# Editing a nanobody against a plant cupin domain

The target is an (S)-ureidoglycine aminohydrolase cupin domain-containing protein from flowering plants (Mesangiospermae), and the sequence here may be just one domain of it. The binding site lies mostly on beta strands, with a mix of aromatic and charged side chains. The binder is a 117-residue nanobody. All structures and binding effects described here are computed, and none is measured.

Target sequence: MASSTTESSSSSNLRIVVQKNPSESQLNELGIKSWPKWGCSPGKYQLKFDAQETCYLLRGKVKVYPKNSSDETVEFGAGDLVIIPKGLSCTWDVSVAVDKHYKFDSS

Starting nanobody: EVQLVESGGGLVQPGGSLRLSCVGSGRGINKYPRGWYRQAPGQEPEFLARIIGLAVTIYADSVKGRFTISRDLAKSTVYLQMDYLKPEDTAVYYCNAQKDLDDPPAWGQGTQVTVSS

Predicted structure:
Amino acid sequence: MASSTTESSSSSNLRIVVQKNPSESQLNELGIKSWPKWGCSPGKYQLKFDAQETCYLLRGKVKVYPKNSSDETVEFGAGDLVIIPKGLSCTWDVSVAVDKHYKFDSS
Amino acid sequence: EVQLVESGGGLVQPGGSLRLSCVGSGRGINKYPRGWYRQAPGQEPEFLARIIGLAVTIYADSVKGRFTISRDLAKSTVYLQMDYLKPEDTAVYYCNAQKDLDDPPAWGQGTQVTVSS
């Protein structure tokens, strides 16, 4: 049922959600420390998400340019909990190397 | 003991294409993010592409539109399709499996790609 058959190239409903500085109790309830980790060096990257990703940044500074809306630049960094929707294509401009916990939700 | 073996390199003319393969083995190989890097002599390794599960593909901006990463989970194999090759693409190409960030990644031994007329 949770398939990737619904895709919108011009929809504004593909929104990145950023929660600044979630509490330690929230992070513990989510189980962040058991999630796999991922990282990248500074640079520009092209990303496509075929599943929703929830991630928590331990390090990093990122400016995200969604390809569907040039006016909806999103920024996040260390200490942020970020939800990235399934179907998003975007550019990440990484100014401080990223180190984050992540998991995917459409399984 | 994750092990990775690259193949598919060779000599190709400018404007040509190559498809690199990276066969993986070992515990958990299908769960790990897999990536491609290249290194020319005297240069730092350059990130090219990564695939995480079947959920996220990531490309360095410098290869956008020319390189495509994909994987076949049944064969534990990751591919790099390289199109419109230029002499500047000449390098040894490496694949890796990024276990935990606290663990060193596993690397293959590399495959040479030479783009020359």

Residues are numbered sequentially along each chain, without an antibody numbering scheme. In the starting model, the nanobody's CDR2 runs alongside the target's Lys44 to Asp50 stretch, joined by backbone hydrogen bonds as in a beta sheet. Its side chains meet the target's Trp38, Tyr45, Leu47, Phe49, Tyr102 and Phe104, while CDR3 sits by target Lys37. Every edit is on the nanobody and is made to the current lead, the best design so far.

1. Bearing P33W, T57E and L101Y, the nanobody is predicted to bind more strongly than the start. In CDR3, Tyr101 keeps leucine's contact with target Lys37 and Trp38 but trades Asp99 for Gly39. In CDR2, Glu57 retains the backbone bond to target Lys48 and adds side-chain contact, though it nears the like-charged Asp50. In CDR1, Pro33 only grazed target Tyr102, and Trp33 finds no steady partner. Binder Ala55 gains a backbone bond to target Ala51, while binder Ile52 loses Tyr102. No edit can be credited alone, and all three enter the current lead.

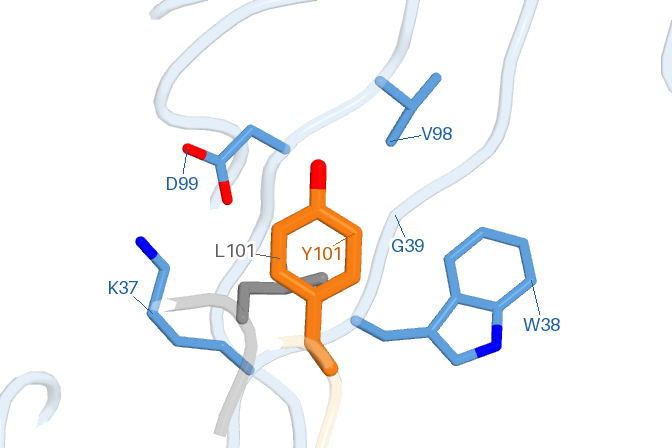
L101Y near target Lys37, Trp38, Gly39 and Asp99, with the old side chain in gray, the new one in orange and target residues in blue. Here and below, any dashes link polar atoms that lie close in one sampled model; the text follows the consensus of the predictions, so the two can differ.

2. Carrying A55I and Y101R, the modelled complex appears far less stable than the current lead, and no reliable arrangement emerges. Ala55 had lain against target Phe104 while bonding to the backbone of Asp50 and Ala51, a spot that branched isoleucine may crowd. Arg101 might also be unwelcome beside the positive charge of target Lys37.

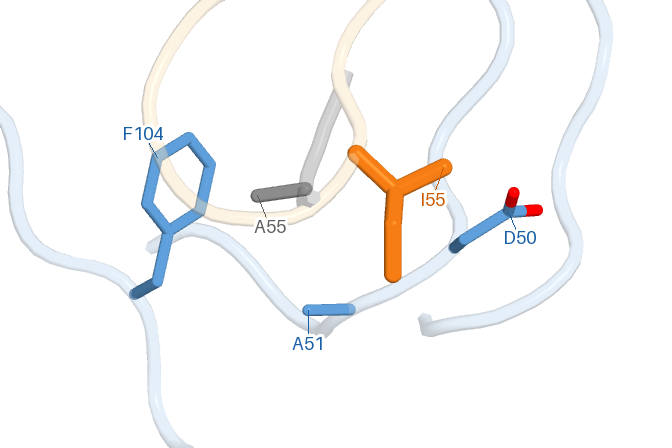
A55I with target Asp50, Ala51 and Phe104.

3. When V56L and Y101T are introduced, predicted binding improves. Val56 touched target Phe49 and Phe104, and the longer leucine also reaches Leu47, plausibly filling this hydrophobic patch better. Thr101 exchanges tyrosine's broad contact for a hydrogen bond to the backbone of target Gly39. Both edits are carried forward.

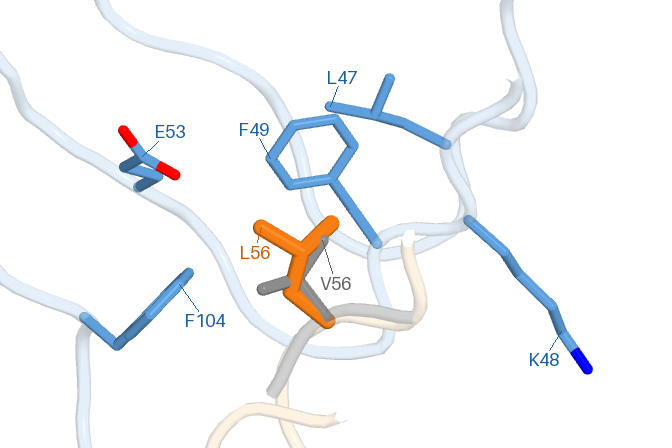
V56L among target Leu47, Phe49 and Phe104.

4. In this binder, L56G with D102E sharply reduces predicted binding, leaving the complex unresolved. Glycine removes the side chain that touched target Leu47, Phe49 and Phe104, and it makes the backbone more flexible. That seems the likelier cause, since binder Asp102 only brushes target Lys37 at this stage and glutamate keeps its charge.

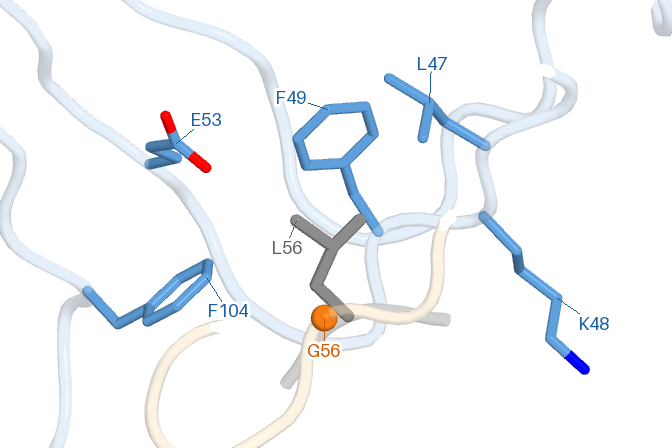
L56G with target Leu47, Phe49 and Phe104.

5. Checked in silico, L54Y with I58Y looks like a major downgrade. CDR2 position 54 skims target Asp50 with either side chain. Ile58 fitted among target Trp38, Tyr45 and Leu47, whereas Tyr58 loses Tyr45, and binder Ile52 slips off target Phe104. The larger ring may disturb the surrounding fit.

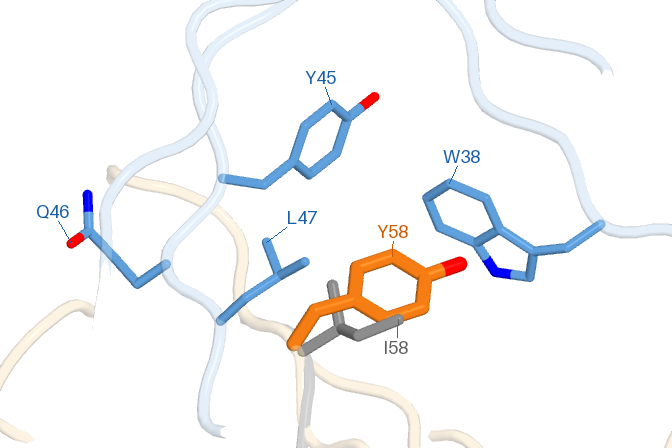
I58Y beside target Trp38, Tyr45 and Leu47.

6. Bearing W33Y and E57T, the nanobody is expected to bind more strongly. In the current lead, Trp33 has settled against target Trp38 and Tyr102, hydrogen-bonding to the latter. Tyr33 keeps Trp38 and bonds to the backbone of Lys37 instead. Restoring Thr57 preserves the backbone bond to target Lys48 and removes a negative charge near Asp50, which may offset the lost side-chain contact. Binder Ile52 and Leu56 also gain contact with Trp38, and binder Arg50 bonds to the backbone of target Gly39. This variant becomes the current lead.

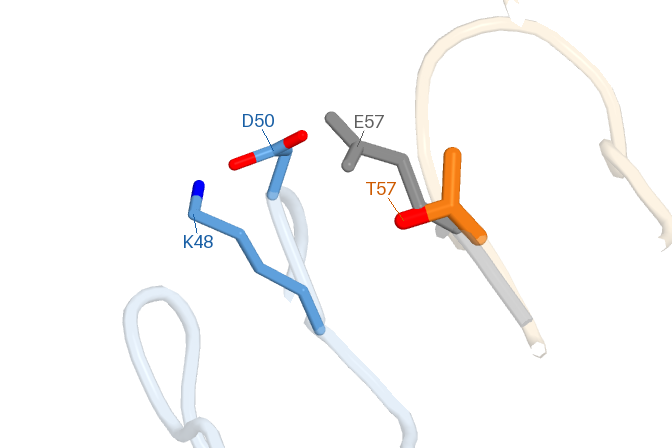
E57T next to target Lys48 and Asp50.

7. Carrying Y33F, D100S and T101G, the complex appears much less stable in prediction and has no dependable geometry. All three original residues hydrogen-bond to the backbone of target Lys37. Asp100 also touches target Pro36, and Thr101 now contacts Trp38 and bonds to Asp99. Removing tyrosine's hydroxyl while trimming both CDR3 side chains probably dismantles this network.

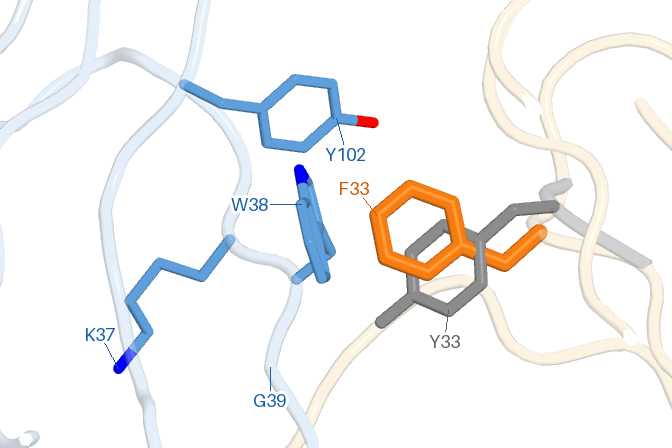
Y33F, laid onto the current lead's pose, with target Lys37, Trp38, Gly39 and Tyr102.

8. When A55G and I58T are introduced, predicted binding declines steeply, and the nanobody cannot be placed with confidence. Glycine lacks the methyl group that met target Phe104. Threonine is smaller and more polar than the isoleucine among target Trp38, Tyr45 and Leu47. Both plausibly cost hydrophobic contact.

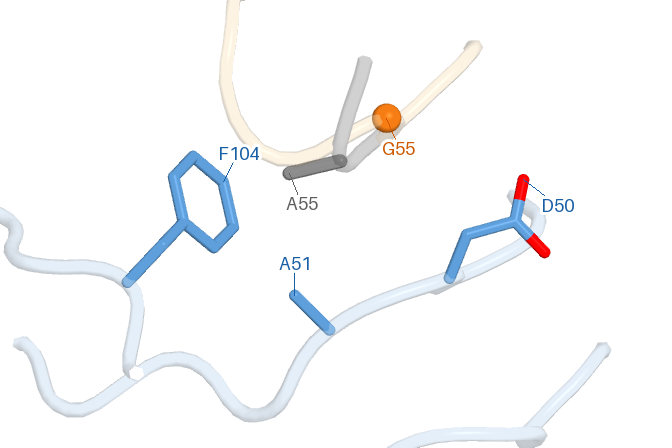
A55G, laid onto the current lead's pose, with target Asp50, Ala51 and Phe104.

9. In this binder, T57F with Y59H greatly reduces computed binding. Both CDR2 positions keep their backbone bonds, to target Lys48 and Gln46 respectively, and Phe57 adds contact with Asp50. The losses come elsewhere: binder Ala55 drops its bond to target Ala51, Asp100 leaves Pro36, and Thr101 no longer bonds to Asp99. The edits may shift the whole nanobody a little.

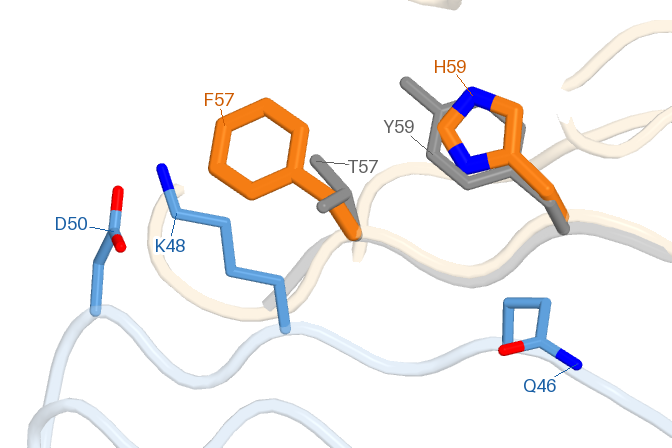
T57F and Y59H along target Gln46, Lys48 and Asp50.

10. Checked in silico, D100N with D102Y looks like a severe step down, with no trustworthy model of the complex. Binder Asp102 forms a salt bridge with target Lys37 in the current lead, and Asp100 lies against the same lysine. Neutralizing both presumably removes CDR3's electrostatic attraction to it.

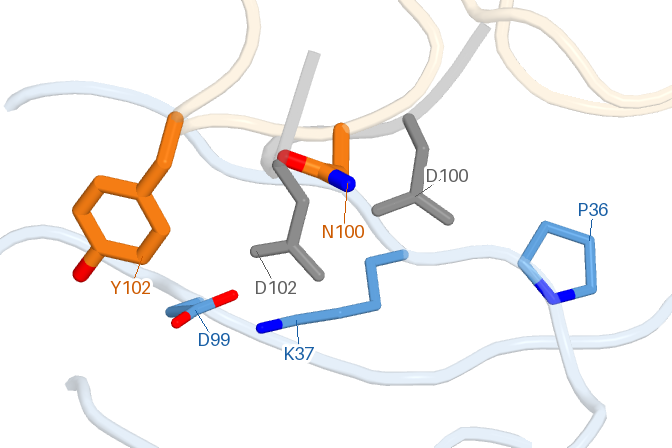
D100N and D102Y near target Pro36, Lys37 and Asp99.

11. Bearing L54W, L56F and D102N, the nanobody is predicted to bind far less strongly and finds no settled position. Leu54 had little contact to lose. However, a rigid phenylalanine may not fit where Leu56 meets target Trp38, Leu47, Phe49 and Phe104, and Asn102 cannot form the salt bridge to Lys37.

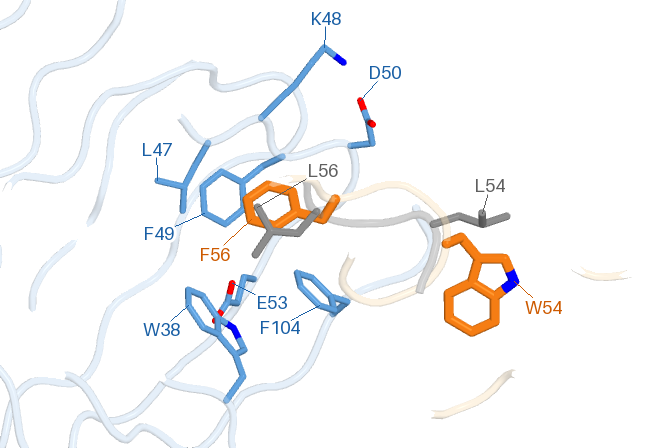
L56F and L54W, laid onto the current lead's pose, with target Trp38, Leu47, Phe49, Asp50 and Phe104.

12. Carrying Y59H and T101R, the computed complex appears far less stable. His59 keeps the backbone bond to target Gln46. Arg101 gains a salt bridge with target Asp99, but it loses threonine's backbone bond to Lys37 and approaches the target's positively charged Arg59. Binder Leu56 and Asp100 also lose target Trp38 and Pro36, respectively. The new salt bridge may not repay those costs, though Y59H, also present in variant 9, could be responsible.

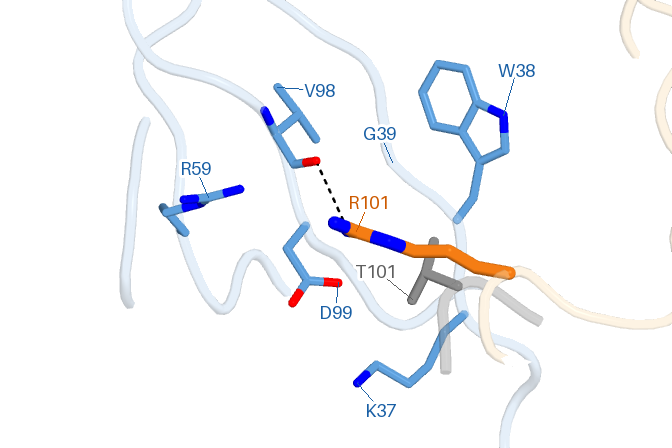
T101R among target Lys37, Trp38, Gly39, Arg59 and Asp99.

13. When A55G and T101L are introduced, predicted binding falls heavily, and the docking becomes uncertain. Leucine cannot make threonine's side-chain hydrogen bond near target Asp99, but the starting design did accommodate it here. Suspicion therefore also falls on Gly55, shared with variant 8, which gives up alanine's contact with target Phe104.

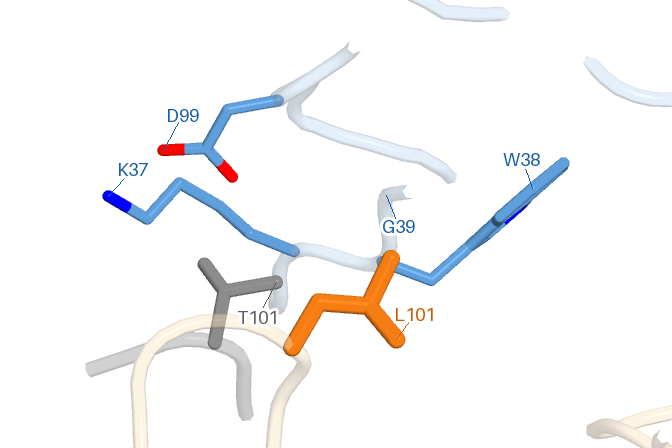
T101L, laid onto the current lead's pose, with target Lys37, Trp38, Gly39 and Asp99.

14. In this binder, D100W with D102R cuts predicted binding drastically and yields no credible complex. Tryptophan adds considerable bulk where Asp100 met target Pro36 and Lys37. Arginine replaces Lys37's salt-bridge partner with a positive charge, likely turning attraction into repulsion.

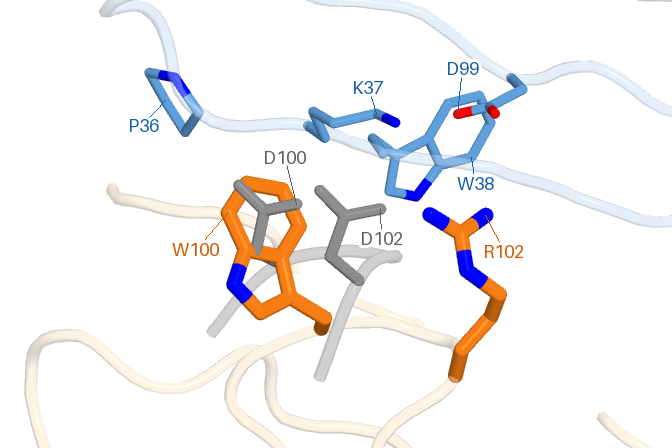
D100W and D102R near target Pro36, Lys37, Trp38 and Asp99.

15. Checked in silico, L54I, L56F and D102H look like a large downgrade, with the binding mode left undefined. The swap at peripheral position 54 is mild. As in variant 11, though, a ring replaces Leu56 in the hydrophobic patch while target Lys37 loses its acidic partner, so those two effects cannot be separated.

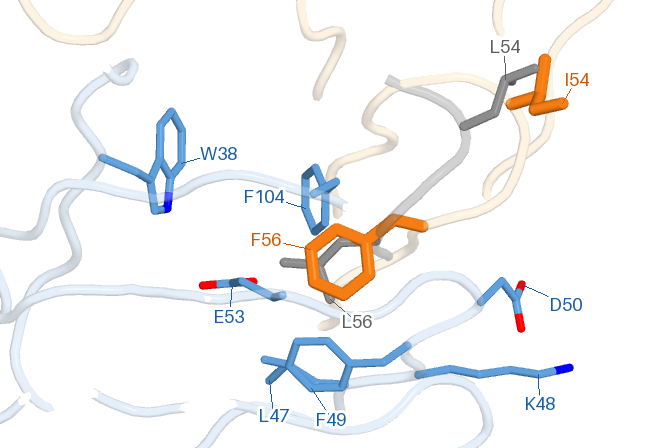
L56F and L54I with target Trp38, Leu47, Phe49, Asp50 and Phe104.

16. Bearing Y33R, L54F and I58W, the nanobody is expected to bind much less strongly, and its placement is unreliable. Arg33 would bring positive charge toward target Lys37, whose backbone tyrosine had bonded. Trp58 may be too large for isoleucine's place among target Trp38, Tyr45 and Leu47. Position 54's faint contact with Asp50 explains little.

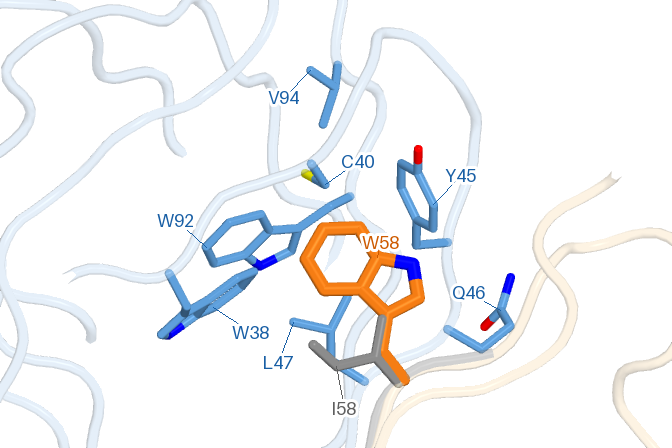
I58W, laid onto the current lead's pose, with target Trp38, Tyr45 and Leu47.

17. Carrying Y59T and D102Q, the modelled complex appears far less stable and takes no clear shape. Glutamine forfeits the salt bridge to target Lys37. Binder Tyr59 bonds to target Gln46 through its backbone, which threonine could also do, so the contacts do not reveal any cost of that edit.

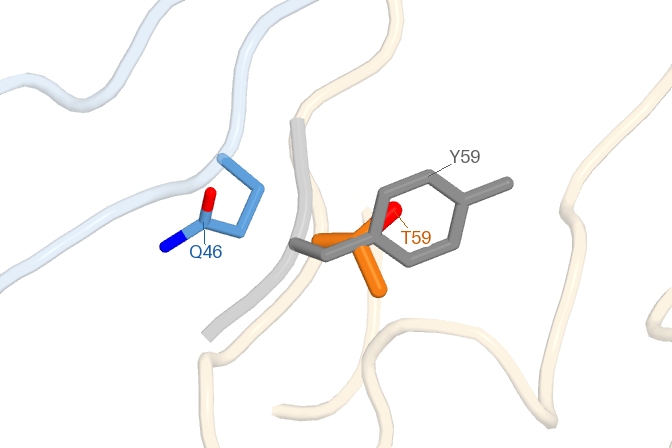
Y59T beside target Gln46.

18. When R50N and L54N are introduced, predicted binding holds roughly steady. In CDR2, Asn50 replaces arginine's bond to the backbone of target Gly39 with one to Trp38, and Asn54 stays at the fringe of target Asp50. Binder Leu56 loses Trp38 and Thr101 has less contact with target Asp99, with little net effect. Both edited positions seem to tolerate a small polar residue, but the current lead stays.

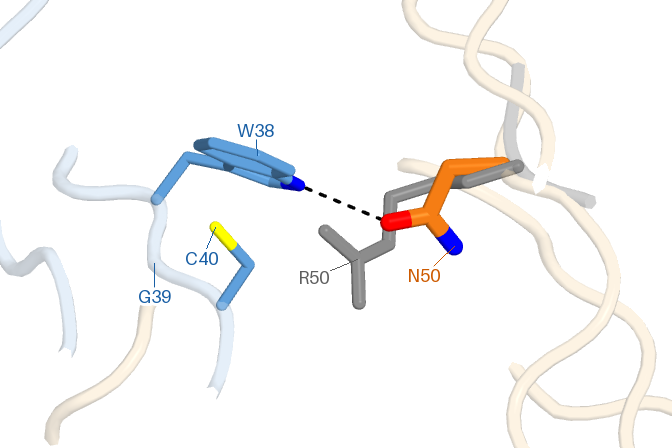
R50N near target Trp38, Gly39 and Cys40.

19. In this binder, A55V with D100E greatly reduces predicted binding, and no convincing complex forms. Each edit adds only a little size. Valine may crowd the backbone pairing with target Asp50 and Ala51. Glutamate keeps the charge but may be too long to reproduce Asp100's fit against target Pro36 and Lys37.

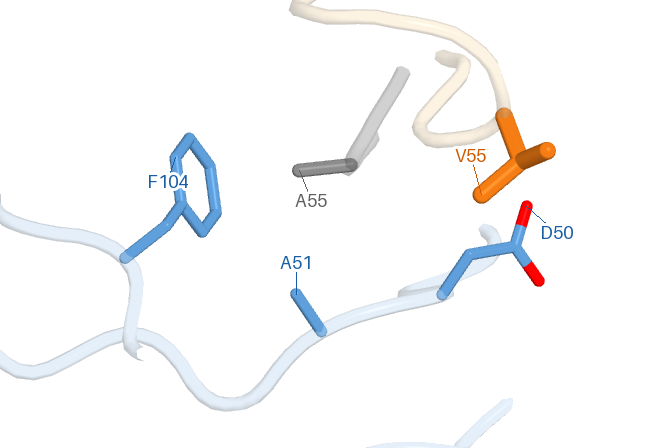
A55V, laid onto the current lead's pose, with target Asp50, Ala51 and Phe104.

The best design overall is variant 6, which differs from the start by P33Y, V56L and L101T. It is predicted to bind far better than the starting nanobody, with a confidently modelled interface.

Final nanobody: EVQLVESGGGLVQPGGSLRLSCVGSGRGINKYYRGWYRQAPGQEPEFLARIIGLALTIYADSVKGRFTISRDLAKSTVYLQMDYLKPEDTAVYYCNAQKDTDDPPAWGQGTQVTVSS

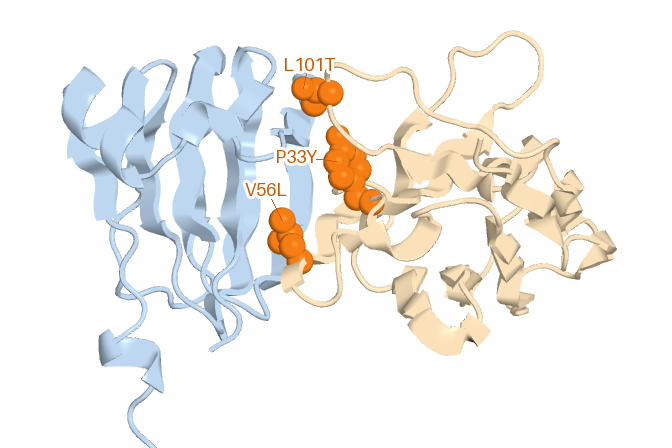
The whole final complex, with the target in pale blue, the nanobody in pale orange and side chains that differ from the start as orange spheres.

What does this target want? Since every variant combines edits, preferences at single positions are inferences. The predictions favor a strand-like pairing of binder Ala55, Thr57, Tyr59 and framework Asp61 with the target's backbone from Lys44 to Ala51, supported by framework Phe47 against target Tyr45 and Lys64 against Gln46. They also favor medium aliphatic side chains at binder Ile52, Leu56 and Ile58 to cover the hydrophobic patch of target Trp38, Tyr45, Leu47, Phe49, Tyr102 and Phe104. Position 55 appears to need alanine, as both smaller and larger replacements occur only in much weaker predictions.

Around target Lys37, the predictions favor hydrogen bonding and negative charge: tyrosine at binder position 33, threonine at 101 and aspartates at 100 and 102. Binder positions 50 and 54 look more forgiving. The changes to avoid, by these predictions, are glycine at 55 or 56, aromatic rings at 56 to 58, replacement of Tyr59, loss of the CDR3 aspartates and new positive charge near Lys37.